The target is a BFN domain-containing protein from Clostridia. Its site spans several strands and nearby loops and helices, and the binder is a 63-residue minibinder.

Target sequence: MFFIIQVKVKGIGTSQNGESYAVLLSDMEETKILPIVVGSYEAQGIISALKGQQPPRPMTYDLTKSMCDHLGGDIEKIVITEVKDDIFYANIYLSQDKTETFQIDSRPSDAIAMALRYEAPIYINFQLIEFTCDYEDLIDEQNDAR

Starting binder: NRPARFRAPGVLEGVRYVVFQLGSDPDAWVVVSVDPDDRLTVEVLDRPGPRVTELLREWRARQ

A model of the two together, with the target as the first chain:
């Protein structure tokens, strides 16, 4: 049985040298958080979509959206499916003319960047809970009472 | 697109943290904290530093 949990981008952090970023996902009730480490270009693609910024020249994600749109494509959802050999995998669920659906293999960073541009829901496979931590560890002052 | 593995929660100087590590890399860490206004701060570190070292030590002592 394959269960998915809807998530959202909660925040993005960077290293001091600006070459590494962490995209922080949370469930919609903000009880769990999941970090995914990505490169600077992927992070900027996610950031630009979150802020609604349109750069002077299209990023690869904007170009991809334009190509998809011209072919009648839309993104129904994305799902971060598994970790295999310390690498996250994701699927983009693409429809064409709202009838035919395709599953496209993707890195989570690219899938997130595209999902945000299409305002499509983002999910993780429930099995990925083992890679999360409880949000309460960040906000509950009494976590160390025992 | 790599997973970061949870290593420790903790409190330092009144601030709550959770710490993740990329694989077993001693120099690759993600530190998440929450300020009083419920804003998340996410930091990616290229070395553990004293915060991570202390959080790990305290958590391991409690296990």
């Amino acid at each position: 049985m394959f269960f998915i949990i809807q998530v959202k981008v909660k925040g993005i952090g960077t290293s001091q040298n600006g070459e590494s970023y962490a995209v922080l996902l949370s469930d919609m009730e903000e009880t769990k958080i999941l970090p995914i480490v990505v490169g600077s270009y992927e992070a900027q693609g996610i950031i630009s979509a979150l802020k609604g910024q349109q750069p002077p020249r299209p990023m690869t994600y904007d170009l991809t959206k334009s190509m998809c749109d011209h072919l009648g494509g839309d993104i129904e959802k994305i799902v971060i499916t598994e970790v295999k050999d310390d690498i996250f995998y994701a699927n983009i669920y693409l429809s064409q003319d709202k009838t035919e659906t395709f599953q496209i293999d993707s890195r989570p960073s690219d899938a997130i960047a595209m999902a945000l541009r299409y305002e499509a829901p983002i999910y993780i496979n429930f099995q990925l809970i083992e890679f999360t931590c409880d949000y309460e560890d960040l906000i509950d002052e009494q976590n160390d009472a025992r | 697109n790599r997973p970061a593995r949870f290593r420790a929660p903790g409190v330092l100087e009144g601030v709550r943290y959770v710490v993740f590590q990329l694989g077993s890399d001693p120099d690759a860490w993600v530190v998440v904290s929450v300020d009083p206004d419920d804003r998340l701060t996410v930091e990616v570190l290229d070395r553990p530093g004293p915060r991570v070292t202390e959080l790990l030590r305290e958590w391991r002592a409690r296990q």

All structures and binding changes here are computed predictions, not observations. Each design mutates the running best binder.

## Design 1: R5Y

Q: What consequence is R5Y predicted to have for binding?

A: Binding becomes stronger in the model. On the binder's first strand, Tyr5 replaces arginine's salt bridge to target Asp86 with a hydrogen bond and still touches target Phe131. An aromatic ring may suit that neighbour better. R5Y is carried forward.

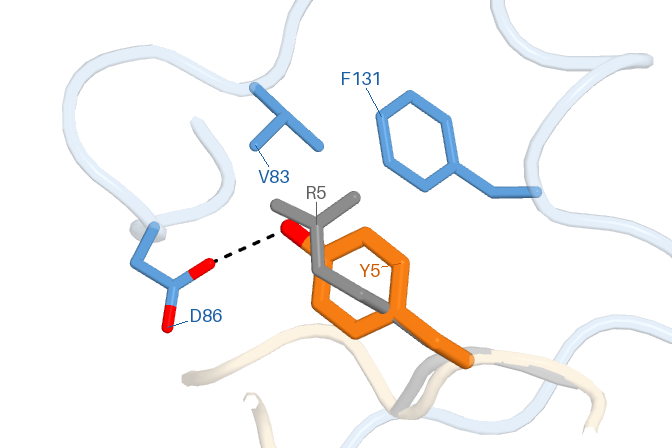
R5Y near target Val83, Asp86 and Phe131, with the old side chain gray, the new one orange and target residues blue. Dashes in these pictures mark polar contacts in a single prediction; some don't hold up in repeat predictions, and the text doesn't count them.

## Design 2: R16Y and L40Y

Q: If we introduce R16Y and L40Y, should we expect improvement?

A: No, expect a large decline. Binder Arg16 hydrogen-bonds to the backbone of target Asp137, while binder Leu40 rests against target Lys10 and Leu24. The mutant cannot be placed reliably, so its contacts are unknown. Both mutations are dropped.

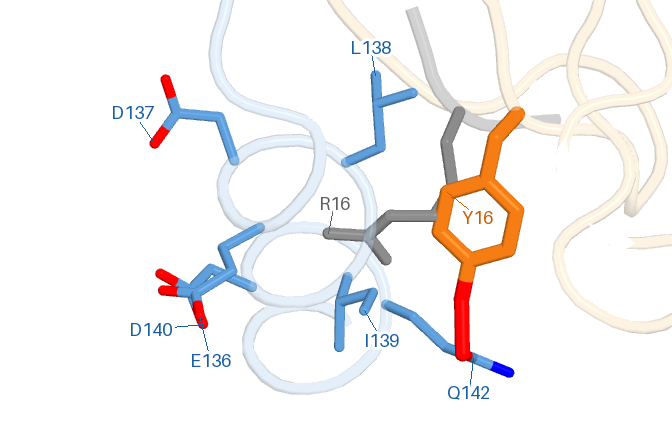
R16Y near target Asp137, Leu138, Ile139 and Asp140.

## Design 3: N1Q and R2L

Q: Do N1Q and R2L improve predicted binding?

A: No, they make it far worse. Binder Asn1 hydrogen-bonds to target Val37, Phe88 and Ser109, and binder Arg2 pairs its backbone with that same valine. The mutant's position is uncertain, and neither mutation can be blamed alone. Neither is kept.

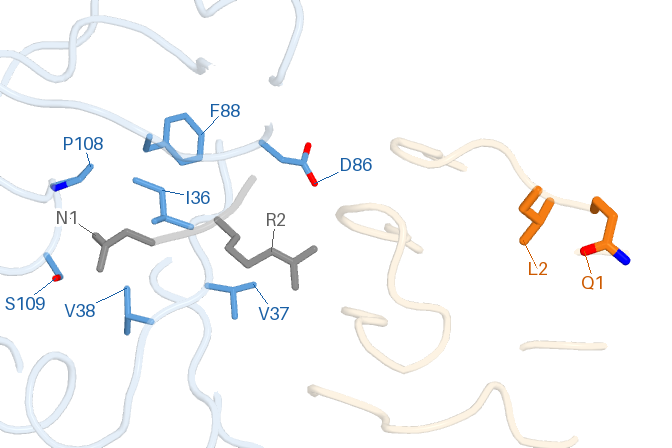
N1Q and R2L, overlaid on the earlier pose, near target Val37, Phe88 and Ser109.

## Design 4: P9A

Q: What does P9A do to modelled binding?

A: It enhances binding. Proline and alanine both touch target Asp137, so contacts do not explain the gain. Removing proline's ring may let the binder's first strand settle more comfortably. P9A joins the running best.

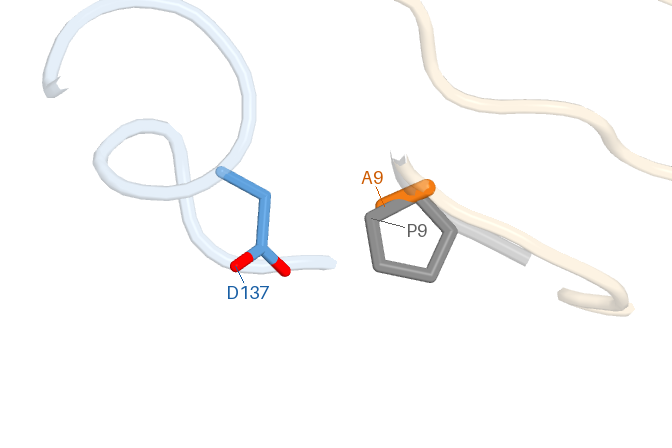
P9A beside target Asp137.

## Design 5: L40A

Q: What consequence should L40A have for binding?

A: Predicted binding becomes weaker. On the binder's fourth strand, Ala40 still reaches target Lys10 but loses target Leu24, probably leaving a hydrophobic gap. Three binder valines also shift from target Leu138 to Ile33 or Tyr135. Leucine stays.

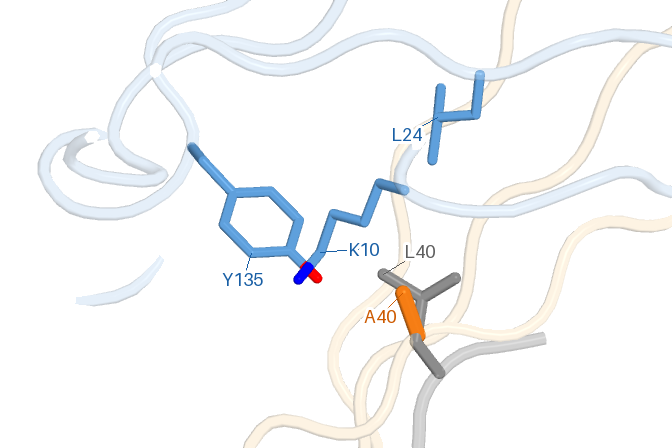
L40A near target Lys10, Leu24 and Tyr135.

## Design 6: N1E and L22F

Q: With N1E and L22F, should we expect a better binder?

A: No, expect a decline. Binder Glu1 keeps the hydrogen bonds to target Phe88 and Ser109 but loses the one to Val37. Binder Phe22 touches target Val37 as leucine does. The lost bond may matter, though the mutations are not separated. Both are dropped.

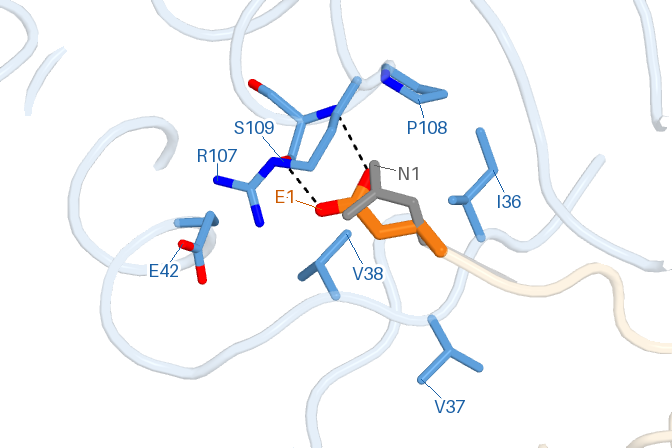
N1E near target Val37, Val38, Pro108 and Ser109.

## Design 7: F6L and F20Y

Q: Are F6L and F20Y predicted to improve binding?

A: No, they make it much worse. Binder Leu6 only grazes target Cys133, which phenylalanine contacts steadily. Binder Tyr20 retains target Ile33, Pro35 and Cys133, but its hydroxyl may be unwelcome among these nonpolar neighbours. Binder Arg2 also loses a salt bridge to target Asp86. The cause is unresolved, and the pair is dropped.

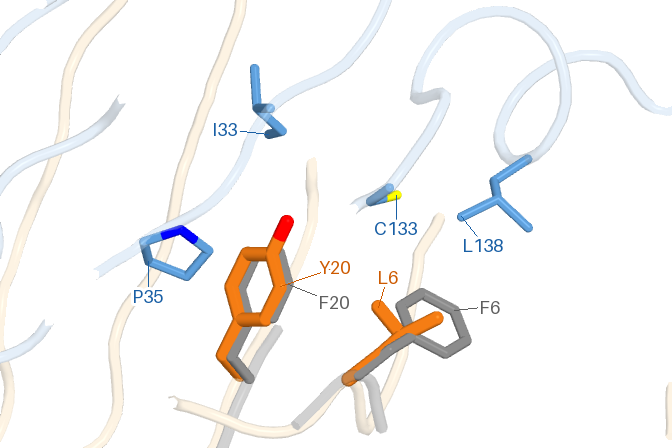
F6L and F20Y near target Ile33, Pro35 and Cys133.

## Design 8: V19A

Q: What is V19A expected to do to binding?

A: It leaves predicted binding essentially unchanged. Neither side chain at this second-strand position makes lasting contact with the target, which probably explains the tolerance. The running best stands.

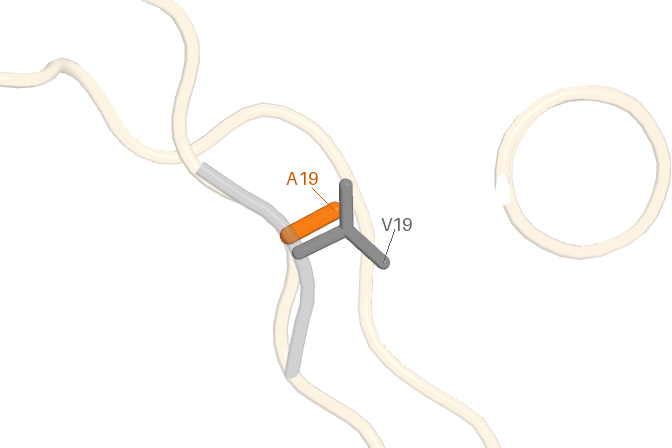
V19A, with no target residue close enough to draw.

## Design 9: V18Y

Q: What consequence does V18Y have in the model?

A: Almost none; predicted binding holds level. Binder Tyr18 gains contact with target Ile33 and Tyr135, hydrogen-bonding to the latter's backbone. However, binder Val32 and Val34 lose target Leu138, and the Arg2 salt bridge disappears. Gains and losses may cancel, and valine stays.

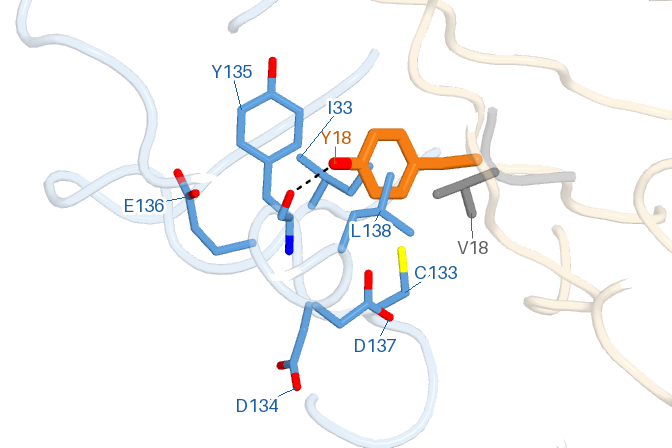
V18Y near target Ile33, Cys133, Tyr135 and Leu138.

## Design 10: V11I

Q: If we introduce V11I, should we expect improvement?

A: No, expect no meaningful change. Binder Val11 only brushes target Asp144, and isoleucine finds no steady partner, so the extra carbon appears to add little. It is not kept.

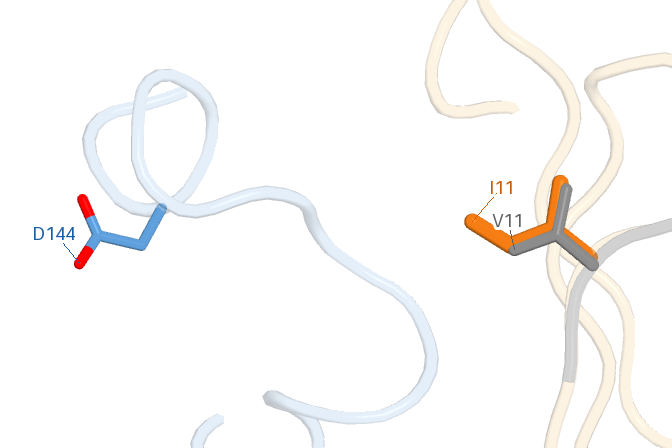
V11I near target Asp144.

## Design 11: Y5R and G23I

Q: Do Y5R and G23I improve predicted binding?

A: Yes. The restored binder Arg5 makes no stable target contact, but Ile23, in a binder loop, now lies against target Asp86 and Phe131, tyrosine's former partners. Glycine has no side chain to offer there. Isoleucine plausibly takes over the patch, although it is not tested alone. Both mutations enter the running best.

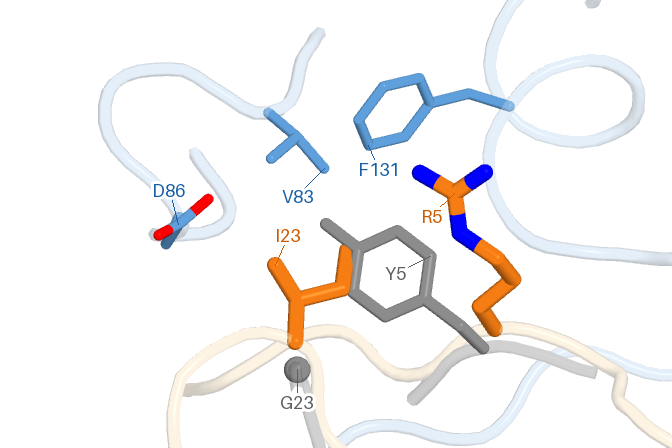
Y5R and G23I near target Val83, Asp86 and Phe131.

## Design 12: L40Y

Q: What does L40Y alone do to modelled binding?

A: It impairs binding severely. Binder Tyr40 keeps target Lys10 and Leu24 and adds Tyr135, so lost contacts are not the explanation. Since alanine also fares worse, this spot seems to need leucine's intermediate size and nonpolar shape. Leucine stays.

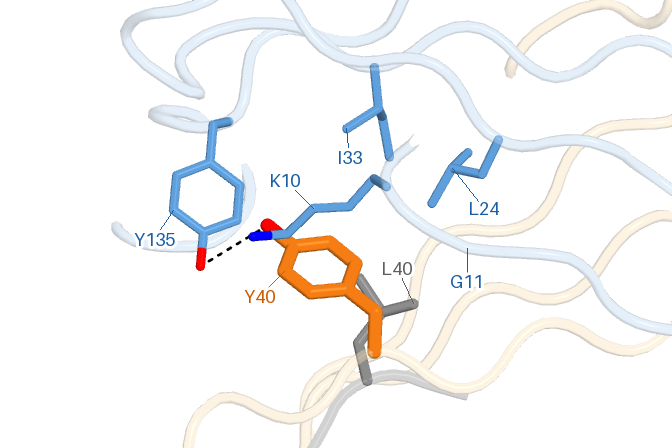
L40Y near target Lys10, Leu24 and Tyr135.

## Design 13: N1T and R62L

Q: What consequence are N1T and R62L predicted to have?

A: Binding becomes much weaker in the model. Binder Thr1 loses hydrogen bonds to the backbones of target Val37 and Ser109. In the binder's helix, Leu62 settles against target Arg146, which arginine scarcely reaches. The lost bonds are a plausible but unproven cause. Both mutations are dropped.

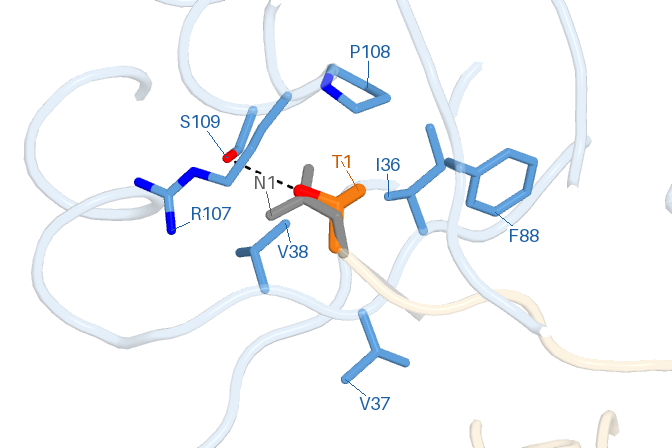
N1T near target Val37, Phe88 and Ser109.

## Design 14: R62K

Q: Should we expect R62K to improve the binder?

A: No, expect about the same binding. Lysine preserves the positive charge and gives up only a marginal contact with target Arg146. The running best stands.

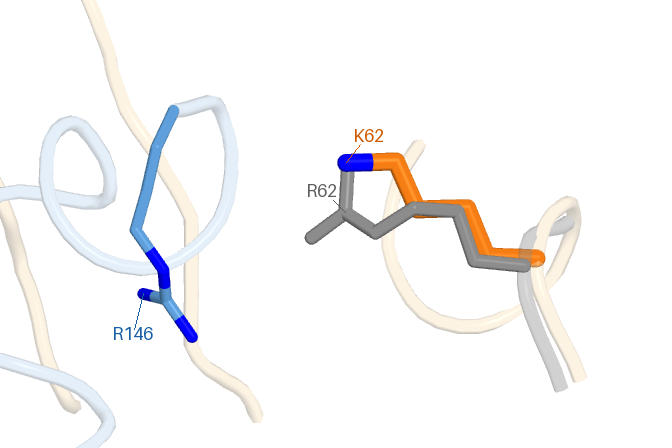
R62K near target Arg146.

## Design 15: F6H

Q: Does F6H improve predicted binding?

A: No, it is roughly neutral. Binder Phe6 now only skims target Thr132, whereas histidine contacts target Cys133. This peripheral position seems to accept either ring. Phenylalanine stays.

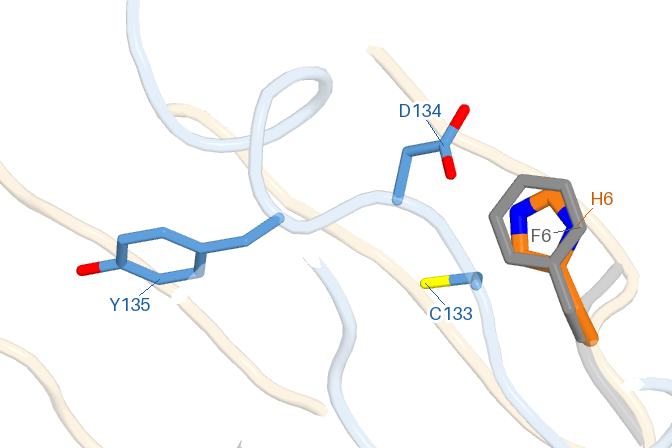
F6H near target Cys133, Asp134 and Tyr135.

## Design 16: N1L and A9G

Q: What are N1L and A9G expected to do to binding?

A: They impair predicted binding greatly. Binder Leu1 touches only target Arg107, and all of Asn1's hydrogen bonds vanish. Binder Gly9 loses a faint contact with target Asp137 and may loosen the strand. The lost polar network is the likelier cause, though it is not isolated. Neither mutation is kept.

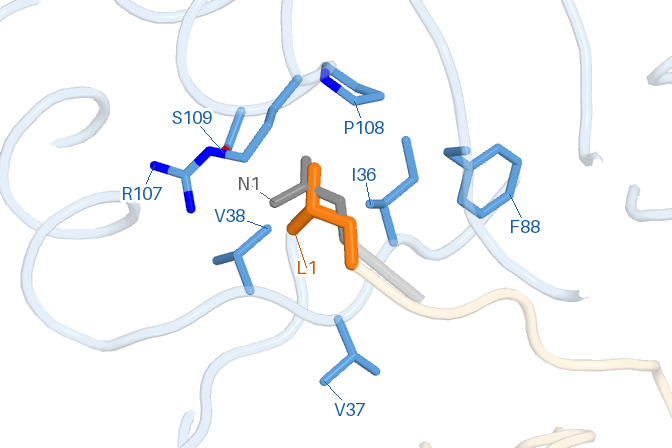
N1L near target Val37, Phe88, Arg107 and Ser109.

## What the target favors

Design 11 is the overall best. It differs from the start by P9A and G23I, is predicted to bind far better, and has a confidently modelled interface.

Final binder: NRPARFRAAGVLEGVRYVVFQLISDPDAWVVVSVDPDDRLTVEVLDRPGPRVTELLREWRARQ

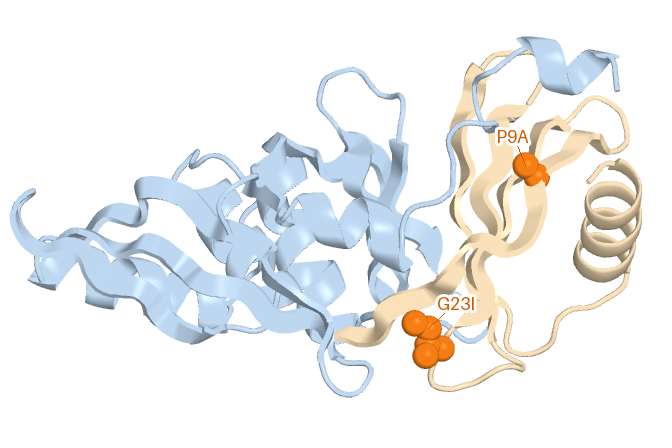
The final complex, with the target pale blue, the binder pale orange and side chains differing from the start as orange spheres.

The predictions favor keeping binder Asn1, which hydrogen-bonds to target Val37, Phe88 and Ser109. Every design replacing it fares worse, though each carries a second mutation. Binder Arg2 and Val44 add backbone bonds to target Val37 and Thr14, and binder Arg16 forms a salt bridge with target Asp144.

Elsewhere, the predictions favor well-fitted nonpolar side chains: binder Leu40 against target Lys10 and Leu24, Phe20 against target Ile33 and Pro35, and Ile23 against target Asp86 and Phe131. Binder valines cover target Ala22, Leu24 and Leu138, and alanine is preferred to proline at binder position 9.

Avoid shrinking binder Leu40 to alanine or enlarging it to tyrosine, and be wary of disturbing the hydrogen bonds at the binder's N-terminus. The neutral swaps at binder positions 6, 11, 18, 19 and 62 suggest some latitude, but offer no predicted gain.